# Fitting a nanobody to ArsD

One lysine on ArsD, the arsenical resistance operon trans-acting repressor from Eubacterium, is surrounded by aromatic side chains from our starting nanobody. Every structure and binding effect here comes from computational prediction, not measurement.

Target: MKVLELFEPAAIDVSDEDARVDAVIQALVNAGETVKRYDIIGMKKDFAENEMVENLLDAEGPEVLPITLIDGVLVKQGGYPSNTEIANWFGITEDTIAACCRASGKGCGSCGGCGGKHES

Starting nanobody: EVQLLESGGGEVQPGGSLRLSCAASGFTVSENWMSWYRQAPGKQREWVSVITRGGAAIYAESVKGRFTISRDNAKNTLYLQMSSLRAEDTAVYYCAKFEYEGGESYDYWGQGTLVTVKP

Predicted complex (target, then binder):
């Protein structure tokens, strides 16, 4: 039922943090949650249309990015959500996220094999 | 009619500085997201900087700390102050206005101004 929206600074490089974020987002998608990611360069429309996001940028500067909204409500700014935060917000375990990342060997890009669906 | 006229390009030594200008007409610069892009010969156009309606400035990593985007609302003009210039900054620089209407988005572009940093 929840929609996570992530408003991001321009991506420049693959880093350990980028890999972790990709993995946790893939775990959410595998669990059936909706995630929308917007980068400020390619998706200026989405930034400009969200008054809260543009107001934060204007008031606090670009250090406010990334911004995380859940169902349109601000839950974090100034950094990507941690695995603990995601786990708490969505009711999934950090072990589920970590297992997904280990199975891929390179973040959770292949979390299809994590099988958030189902062995029940 | 939206028009964007870039100026201020030229030849400069490495480590030098230039200030590019973009005179705008047909719209108000401060009411729009405004950007600078550049295109080096044989390369794709790349984003350099953007300034929001409220004045927040964001930069590509390759120019961060060396370039400053700004505007003068009385002159309806966007600026790019470039310093510590390097050979890889050689490109045609374009001013752009972001626009969206009816679910579509696009950029209006100026004609560009050439910046050459001597090797």
């Amino acid at each position: 039922m929840k929609v996570l929206e992530l408003f991001e600074p321009a991506a420049i490089d693959v880093s350990d943090e980028d890999a972790r974020v990709d993995a946790v987002i893939q775990a959410l998608v595998n669990a059936g949650e909706t995630v929308k990611r917007y980068d400020i360069i390619g998706m200026k429309k989405d930034f400009a249309e969200n008054e809260m996001v543009e107001n934060l940028l204007d008031a606090e500067g670009p250090e406010v990015l990334p911004i995380t909204l859940i169902d349109g409500v601000l839950v974090k700014q100034g950094g990507y959500p941690s695995n603990t935060e995601i786990a708490n917000w969505f009711g999934i375990t950090e072990d589920t996220i970590a297992a997904c990342c280990r199975a891929s060997g390179k973040g959770c890009g292949s979390c299809g094999g994590c099988g958030g669906k189902h062995e029940s | 009619e939206v028009q964007l006229l870039e100026s201020g390009g030229g030849e400069v030594q490495p480590g030098g500085s230039l200030r590019l200008s973009c005179a705008a007409s047909g719209f108000t610069v401060s009411e729009n997201w405004m950007s600078w892009y550049r295109q080096a010969p044989g390369k794709q156009r790349e984003w350099v900087s953007v300034i929001t309606r409220g004045g927040a400035a964001i930069y590509a990593e390759s120019v961060k700390g060396r370039f400053t985007i700004s505007r003068d609302n009385a002159k309806n003009t966007l600026y790019l102050q470039m310093s510590s210039l390097r050979a890889e900054d050689t490109a045609v620089y374009y001013c752009a206005k972001f626009e969206y209407e009816g679910g579509e988005s696009y950029d209006y572009w100026g004609q560009g101004t050439l910046v050459t940093v001597k090797p």

Numbering runs sequentially along each chain, without an antibody scheme. That lysine, target Lys44, packs against the nanobody's Trp33 and Phe98 and hydrogen-bonds to its Tyr37. Each mutant is built on, and compared with, the best nanobody so far: the parent sequence.

## Around ArsD's acidic helix

We begin with W33Y and G54K. In CDR1, Trp33 packs against target Ile40, Lys44, Phe47, Ala48 and Glu54, hydrogen-bonding to the last. In CDR2, Gly54's backbone bonds to target Asp58. As far as binding goes, the pair is predicted to be detrimental. No reliable pose emerges, and either substitution could be responsible.

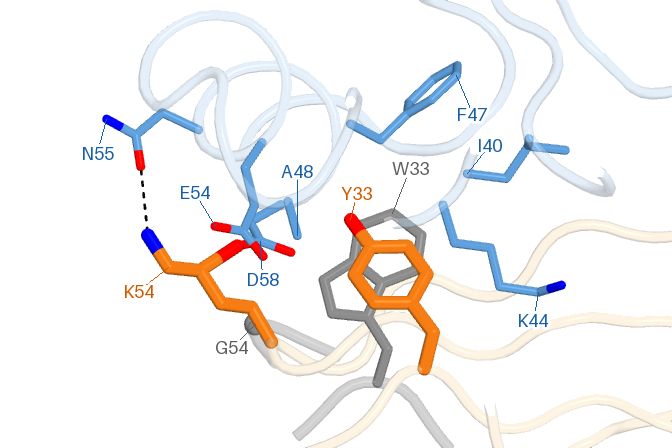
W33Y and G54K (old side chains gray, new orange) beside target Ile40, Phe47, Glu54 and Asp58 (blue). Here and below, any dashes link polar atoms that lie close in one sampled model; the text counts only contacts that most of the models share.

G54R changes the same glycine, while Y106S replaces a CDR3 tyrosine with no steady contact. Compared with the parent sequence, this mutant is predicted to reduce affinity. Its placement is uncertain. Arginine ought to complement an acidic surface, so perhaps the loop needs glycine's flexibility, or Tyr106 supports CDR3.

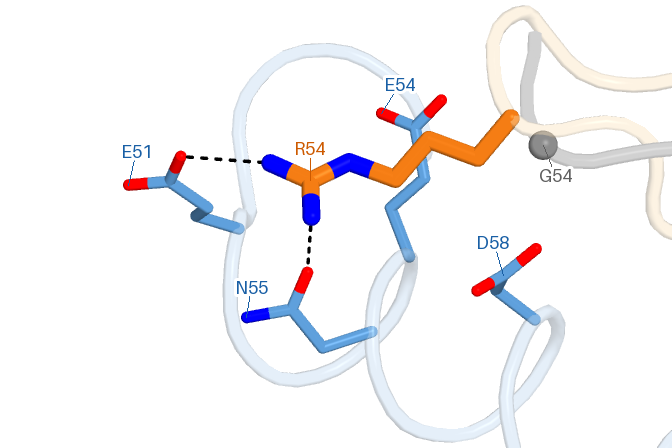
G54R near target Glu51, Glu54, Asn55 and Asp58.

Next come R53K and D107W. Arg53 forms a salt bridge with target Glu54 and bonds to the backbone of target Ala48, while Asp107 grazes target Lys44. The short version: likely worse binding. There is no dependable pose. Lysine may fail to reproduce arginine's branched hydrogen bonding, though the tryptophan could also matter.

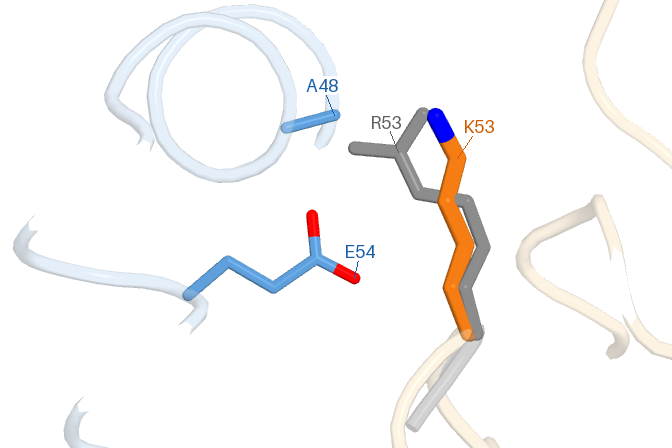
R53K overlaid on the parent pose, with target Ala48 and Glu54.

W33L alone replaces the tryptophan spanning target Ile40, Phe47 and Glu54. In binding terms, it is expected to be detrimental. The complex cannot be placed confidently, probably because leucine supplies neither the broad ring nor its hydrogen bond donor.

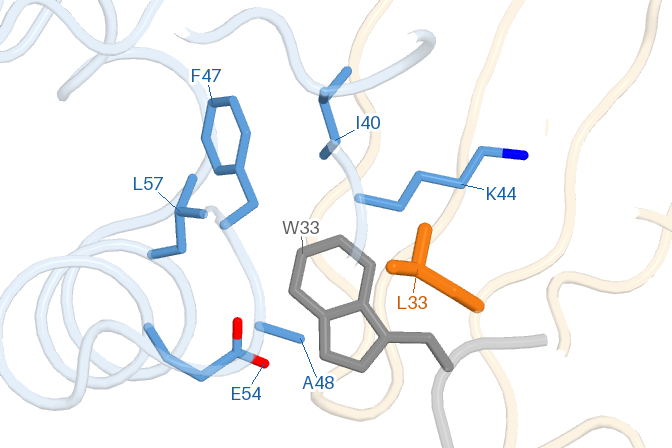
W33L among target Ile40, Lys44, Phe47 and Glu54.

S35L, R53D, G54L and D107R come together. Ser35 and Asp107 skim target Lys44, while Arg53 and Gly54 bond to target Glu54 and Asp58, respectively. Relative to the parent sequence, predicted affinity falls. No clear pose remains. Repulsion between Asp53 and target Glu54 is one plausible cause among several.

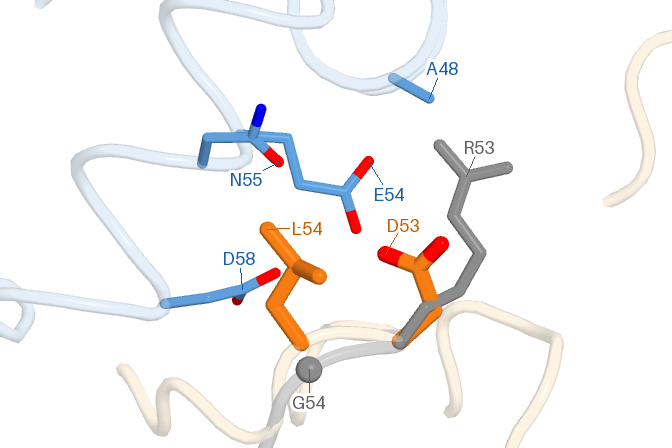
R53D and G54L overlaid on the parent pose, near target Glu54 and Asp58.

## CDR2 and its neighbors near target Leu57

A56T changes a CDR2 alanine resting against target Leu57. The short version: likely better binding. Thr56 packs against target Leu57 and Asp58, hydrogen-bonding to the former's backbone and to the latter. Gly54 loses its own bond to that aspartate, but the new hydroxyl appears to more than compensate. A56T joins the parent sequence.

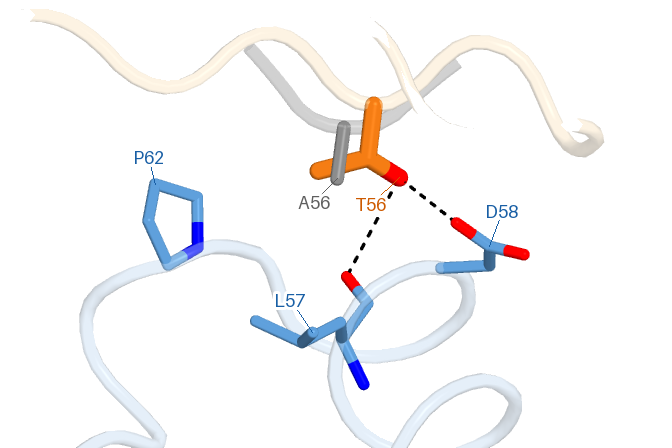
A56T beside target Leu57, Asp58 and Pro62.

Now take R53K, T56D, I58P and D107S. Arg53 and Thr56 hold the acidic helix, Ile58 meets target Pro62, and Asp107 now forms a salt bridge with target Lys44. For binding, the set is predicted to be strongly detrimental. No trustworthy pose results. Asp56 may repel target Asp58, and proline may distort the backbone.

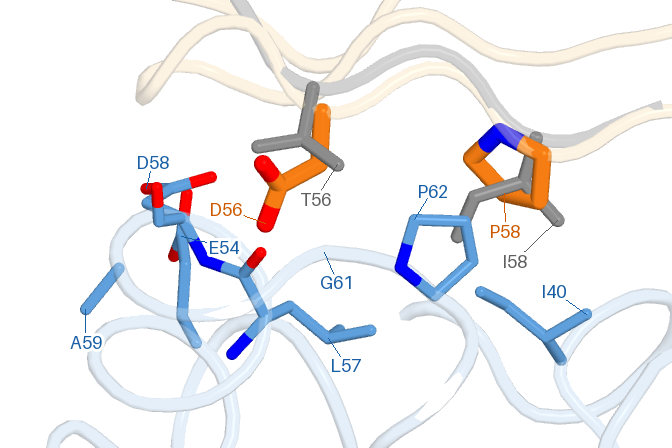
T56D and I58P overlaid on the parent pose, near target Leu57, Asp58 and Pro62.

T56R alone replaces the threonine bonded to target Leu57 and Asp58. Compared with the parent sequence, it is predicted to weaken binding. Its pose is unresolved. Despite the complementary charge, arginine may be too long for this spot.

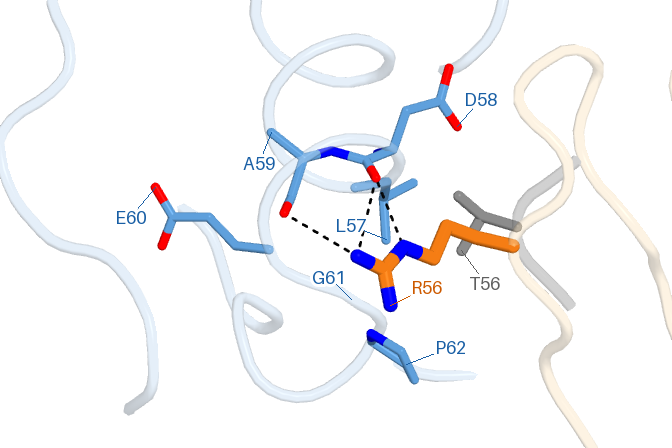
T56R near target Leu57, Asp58, Glu60 and Pro62.

## Around target Lys44 and Lys45

W33Y, G54W, F98Q and D107Q span all three CDRs. Trp33 covers the patch around target Phe47, Gly54 brushes the acidic helix, Phe98 lies against target Lys44 and Lys45, and Asp107 pairs with target Lys44. In short: likely much worse binding. Without a credible pose the cause is unclear, though Trp33 is a suspect given W33L.

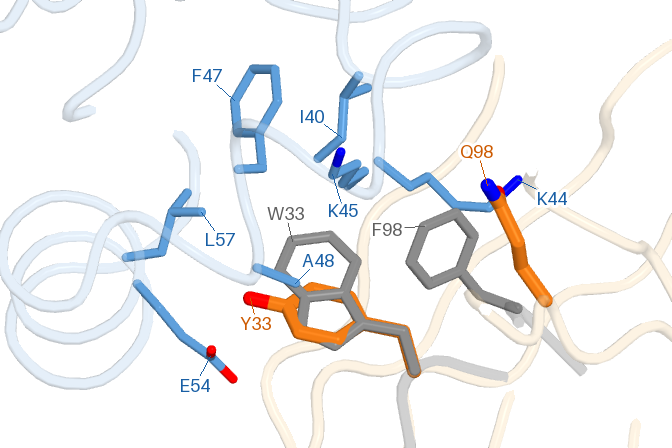
W33Y and F98Q overlaid on the parent pose, with target Lys44, Lys45, Phe47 and Glu54.

F98D and Y100S replace two CDR3 aromatics, one against the target lysines and one just reaching target Glu49. As far as binding goes, the pair is predicted to be beneficial. Asp98 packs against target Lys44, as Val50 now does, and Ser100 lightly touches target Lys45 and Glu49. An acid plausibly suits this basic patch, but neither substitution is isolated. Both enter the parent sequence.

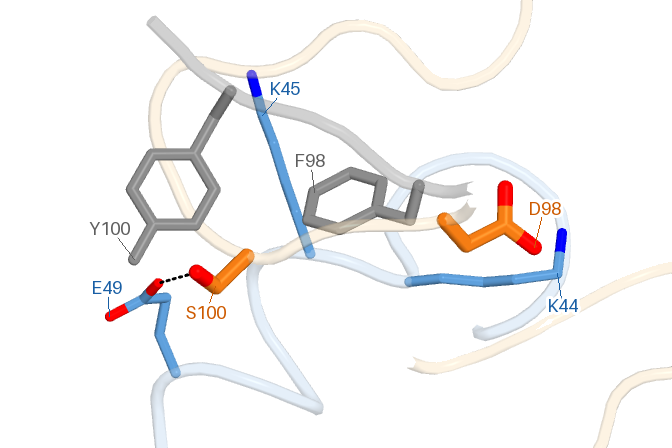
F98D and Y100S near target Lys44, Lys45 and Glu49, with the old binder overlaid on the new pose.

## CDR2 and the flanking loops

T56M replaces the threonine that touches target Leu57 and bonds to target Asp58. Against the updated parent sequence, it is predicted to lower affinity. Methionine touches both and also reaches target Gly61 and Pro62, but loses the hydrogen bond, which seems worth more than extra packing.

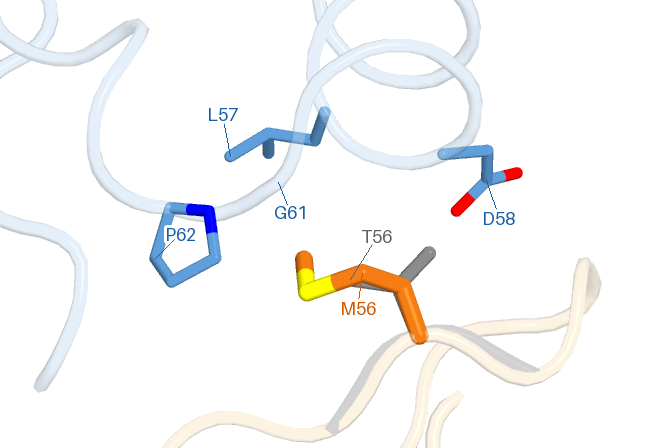
T56M with target Leu57, Asp58, Gly61 and Pro62.

Consider R53F, G54S, I58E and D98G. Arg53 pairs with target Glu54, Gly54 skims the same helix, Ile58 contacts target Ile40 and Pro62, and Asp98 meets target Lys44. The short version: likely far worse binding. No convincing pose is found. Losing the salt bridge and putting charge against a nonpolar patch could both contribute.

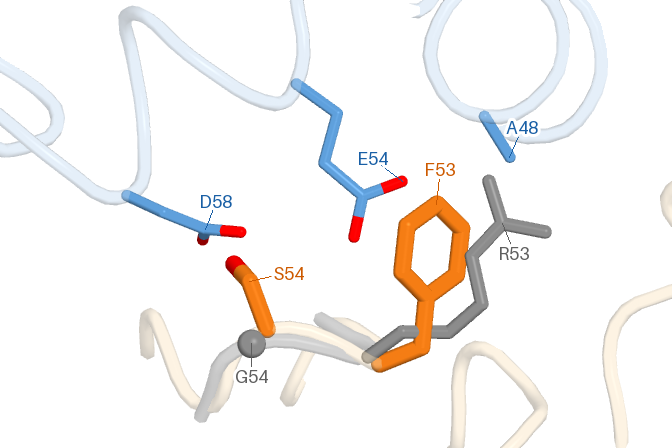
R53F and G54S overlaid on the parent pose, with target Ala48, Glu54 and Asp58.

V50Q and E101T alter a CDR2 valine against target Lys44 and a CDR3 glutamate grazing target Lys45. Their computed effect on binding is detrimental. Yet Gln50 keeps the lysine contact and bonds to target Ile40's backbone, Thr101 bonds to target Asp46, and Glu99 gains a salt bridge with target Lys45. These contacts don't explain the decline.

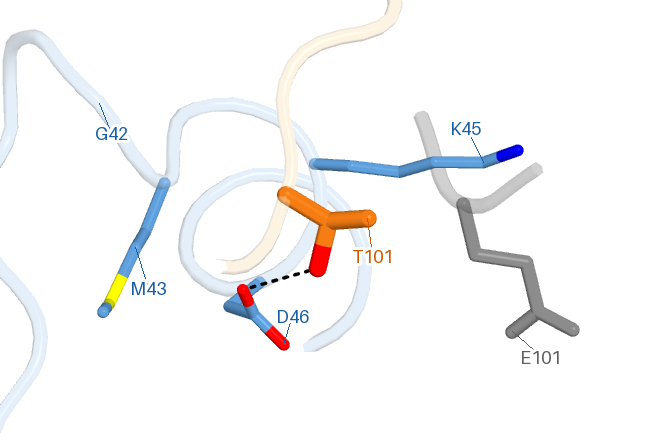
E101T near target Lys45 and Asp46, with the old binder overlaid on the new pose.

W33H comes with A57M. Trp33's patch now includes target Leu57, whereas Ala57 only brushes target Pro62. Compared with the parent sequence, the pair is predicted to reduce affinity sharply. Its binding geometry is uncertain. Histidine can donate a hydrogen bond but, like leucine and tyrosine, may cover too little surface.

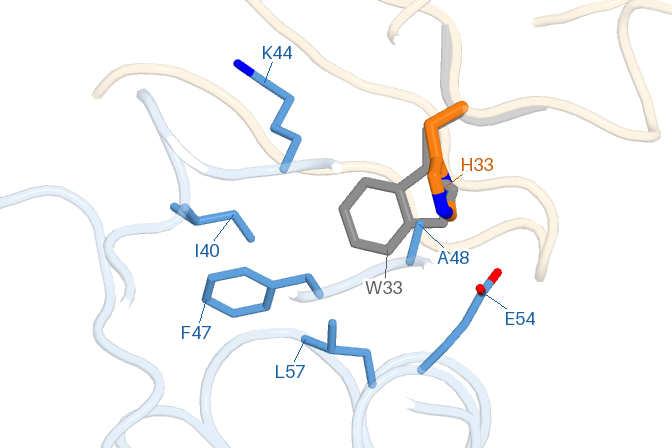
W33H overlaid on the parent pose, among target Ile40, Phe47, Glu54 and Leu57.

## CDR3 and CDR2 across the site

T52H and D98W replace a threonine bonded to target Asp58 and the aspartate against target Lys44. In brief: likely much worse binding. His52 bonds to target Glu54 and Asp58, and Trp98 contacts target Met43, Lys45, Ala48 and Glu49. However, the nanobody shifts, separating Trp33 from target Glu54 and breaking Tyr37's bond to target Lys44. The added bulk may dislodge these anchors.

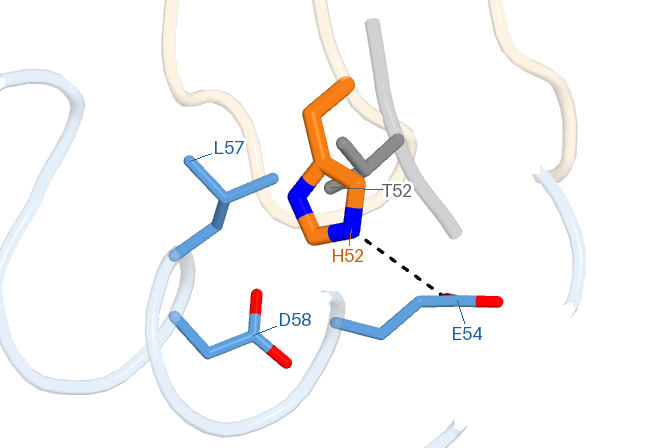
T52H beside target Glu54, Leu57 and Asp58.

Another mutant combines A57G, E101D, G102H and G103Q. Ala57 and Glu101 graze target Pro62 and Lys45, respectively, and neither original glycine makes steady contact. As far as binding goes, the set is predicted to be beneficial, and it is carried forward.

His102 packs against target Tyr38, Met43 and Asp46, bonding to that aspartate through both backbone and side chain. Glu99 gains a salt bridge with target Lys45, while Thr52 and Ile58 add packing against target Glu54 and Leu57. Gly57 and Gln103 have no stable partners, and Asp101 sits near the like-charged target Asp46. His102 looks the likeliest contributor, but it is never tested alone.

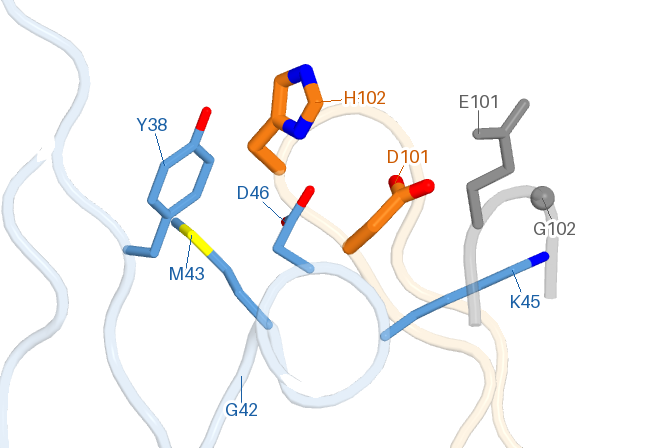
E101D and G102H near target Tyr38, Met43 and Asp46, with the old binder overlaid on the new pose.

## The whole interface

The best design carries A56T, A57G, F98D, Y100S, E101D, G102H and G103Q. It is predicted to bind far better than the start, through a confidently modelled interface in which Asp98 forms a salt bridge with target Lys44.

Final nanobody: EVQLLESGGGEVQPGGSLRLSCAASGFTVSENWMSWYRQAPGKQREWVSVITRGGTGIYAESVKGRFTISRDNAKNTLYLQMSSLRAEDTAVYYCAKDESDHQESYDYWGQGTLVTVKP

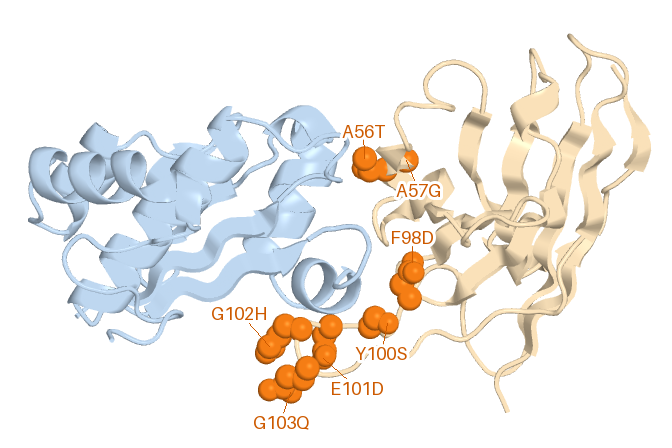
The final complex, with ArsD pale blue, the nanobody pale orange and side chains that differ from the start as orange spheres.

The predictions favor a binder with tryptophan at 33 over target Ile40 and Phe47, and nonpolar Val50 and Ile58 nearby. Along target Glu54 and Asp58, they favor arginine at 53 and compact hydroxyl side chains at 52 and 56. Target Lys44 and Lys45 are met by Tyr37, acids at 98 and 99 and the backbone of Ser100, while histidine at 102 offers target Asp46 hydrogen bonds.

They argue against shrinking Trp33, putting long side chains at 56, or adding bulk at 52 and 98 together. Gly54 is worth keeping, although it is only ever replaced alongside other residues. Extra contacts alone do not guarantee better predicted binding, particularly when they cost existing hydrogen bonds.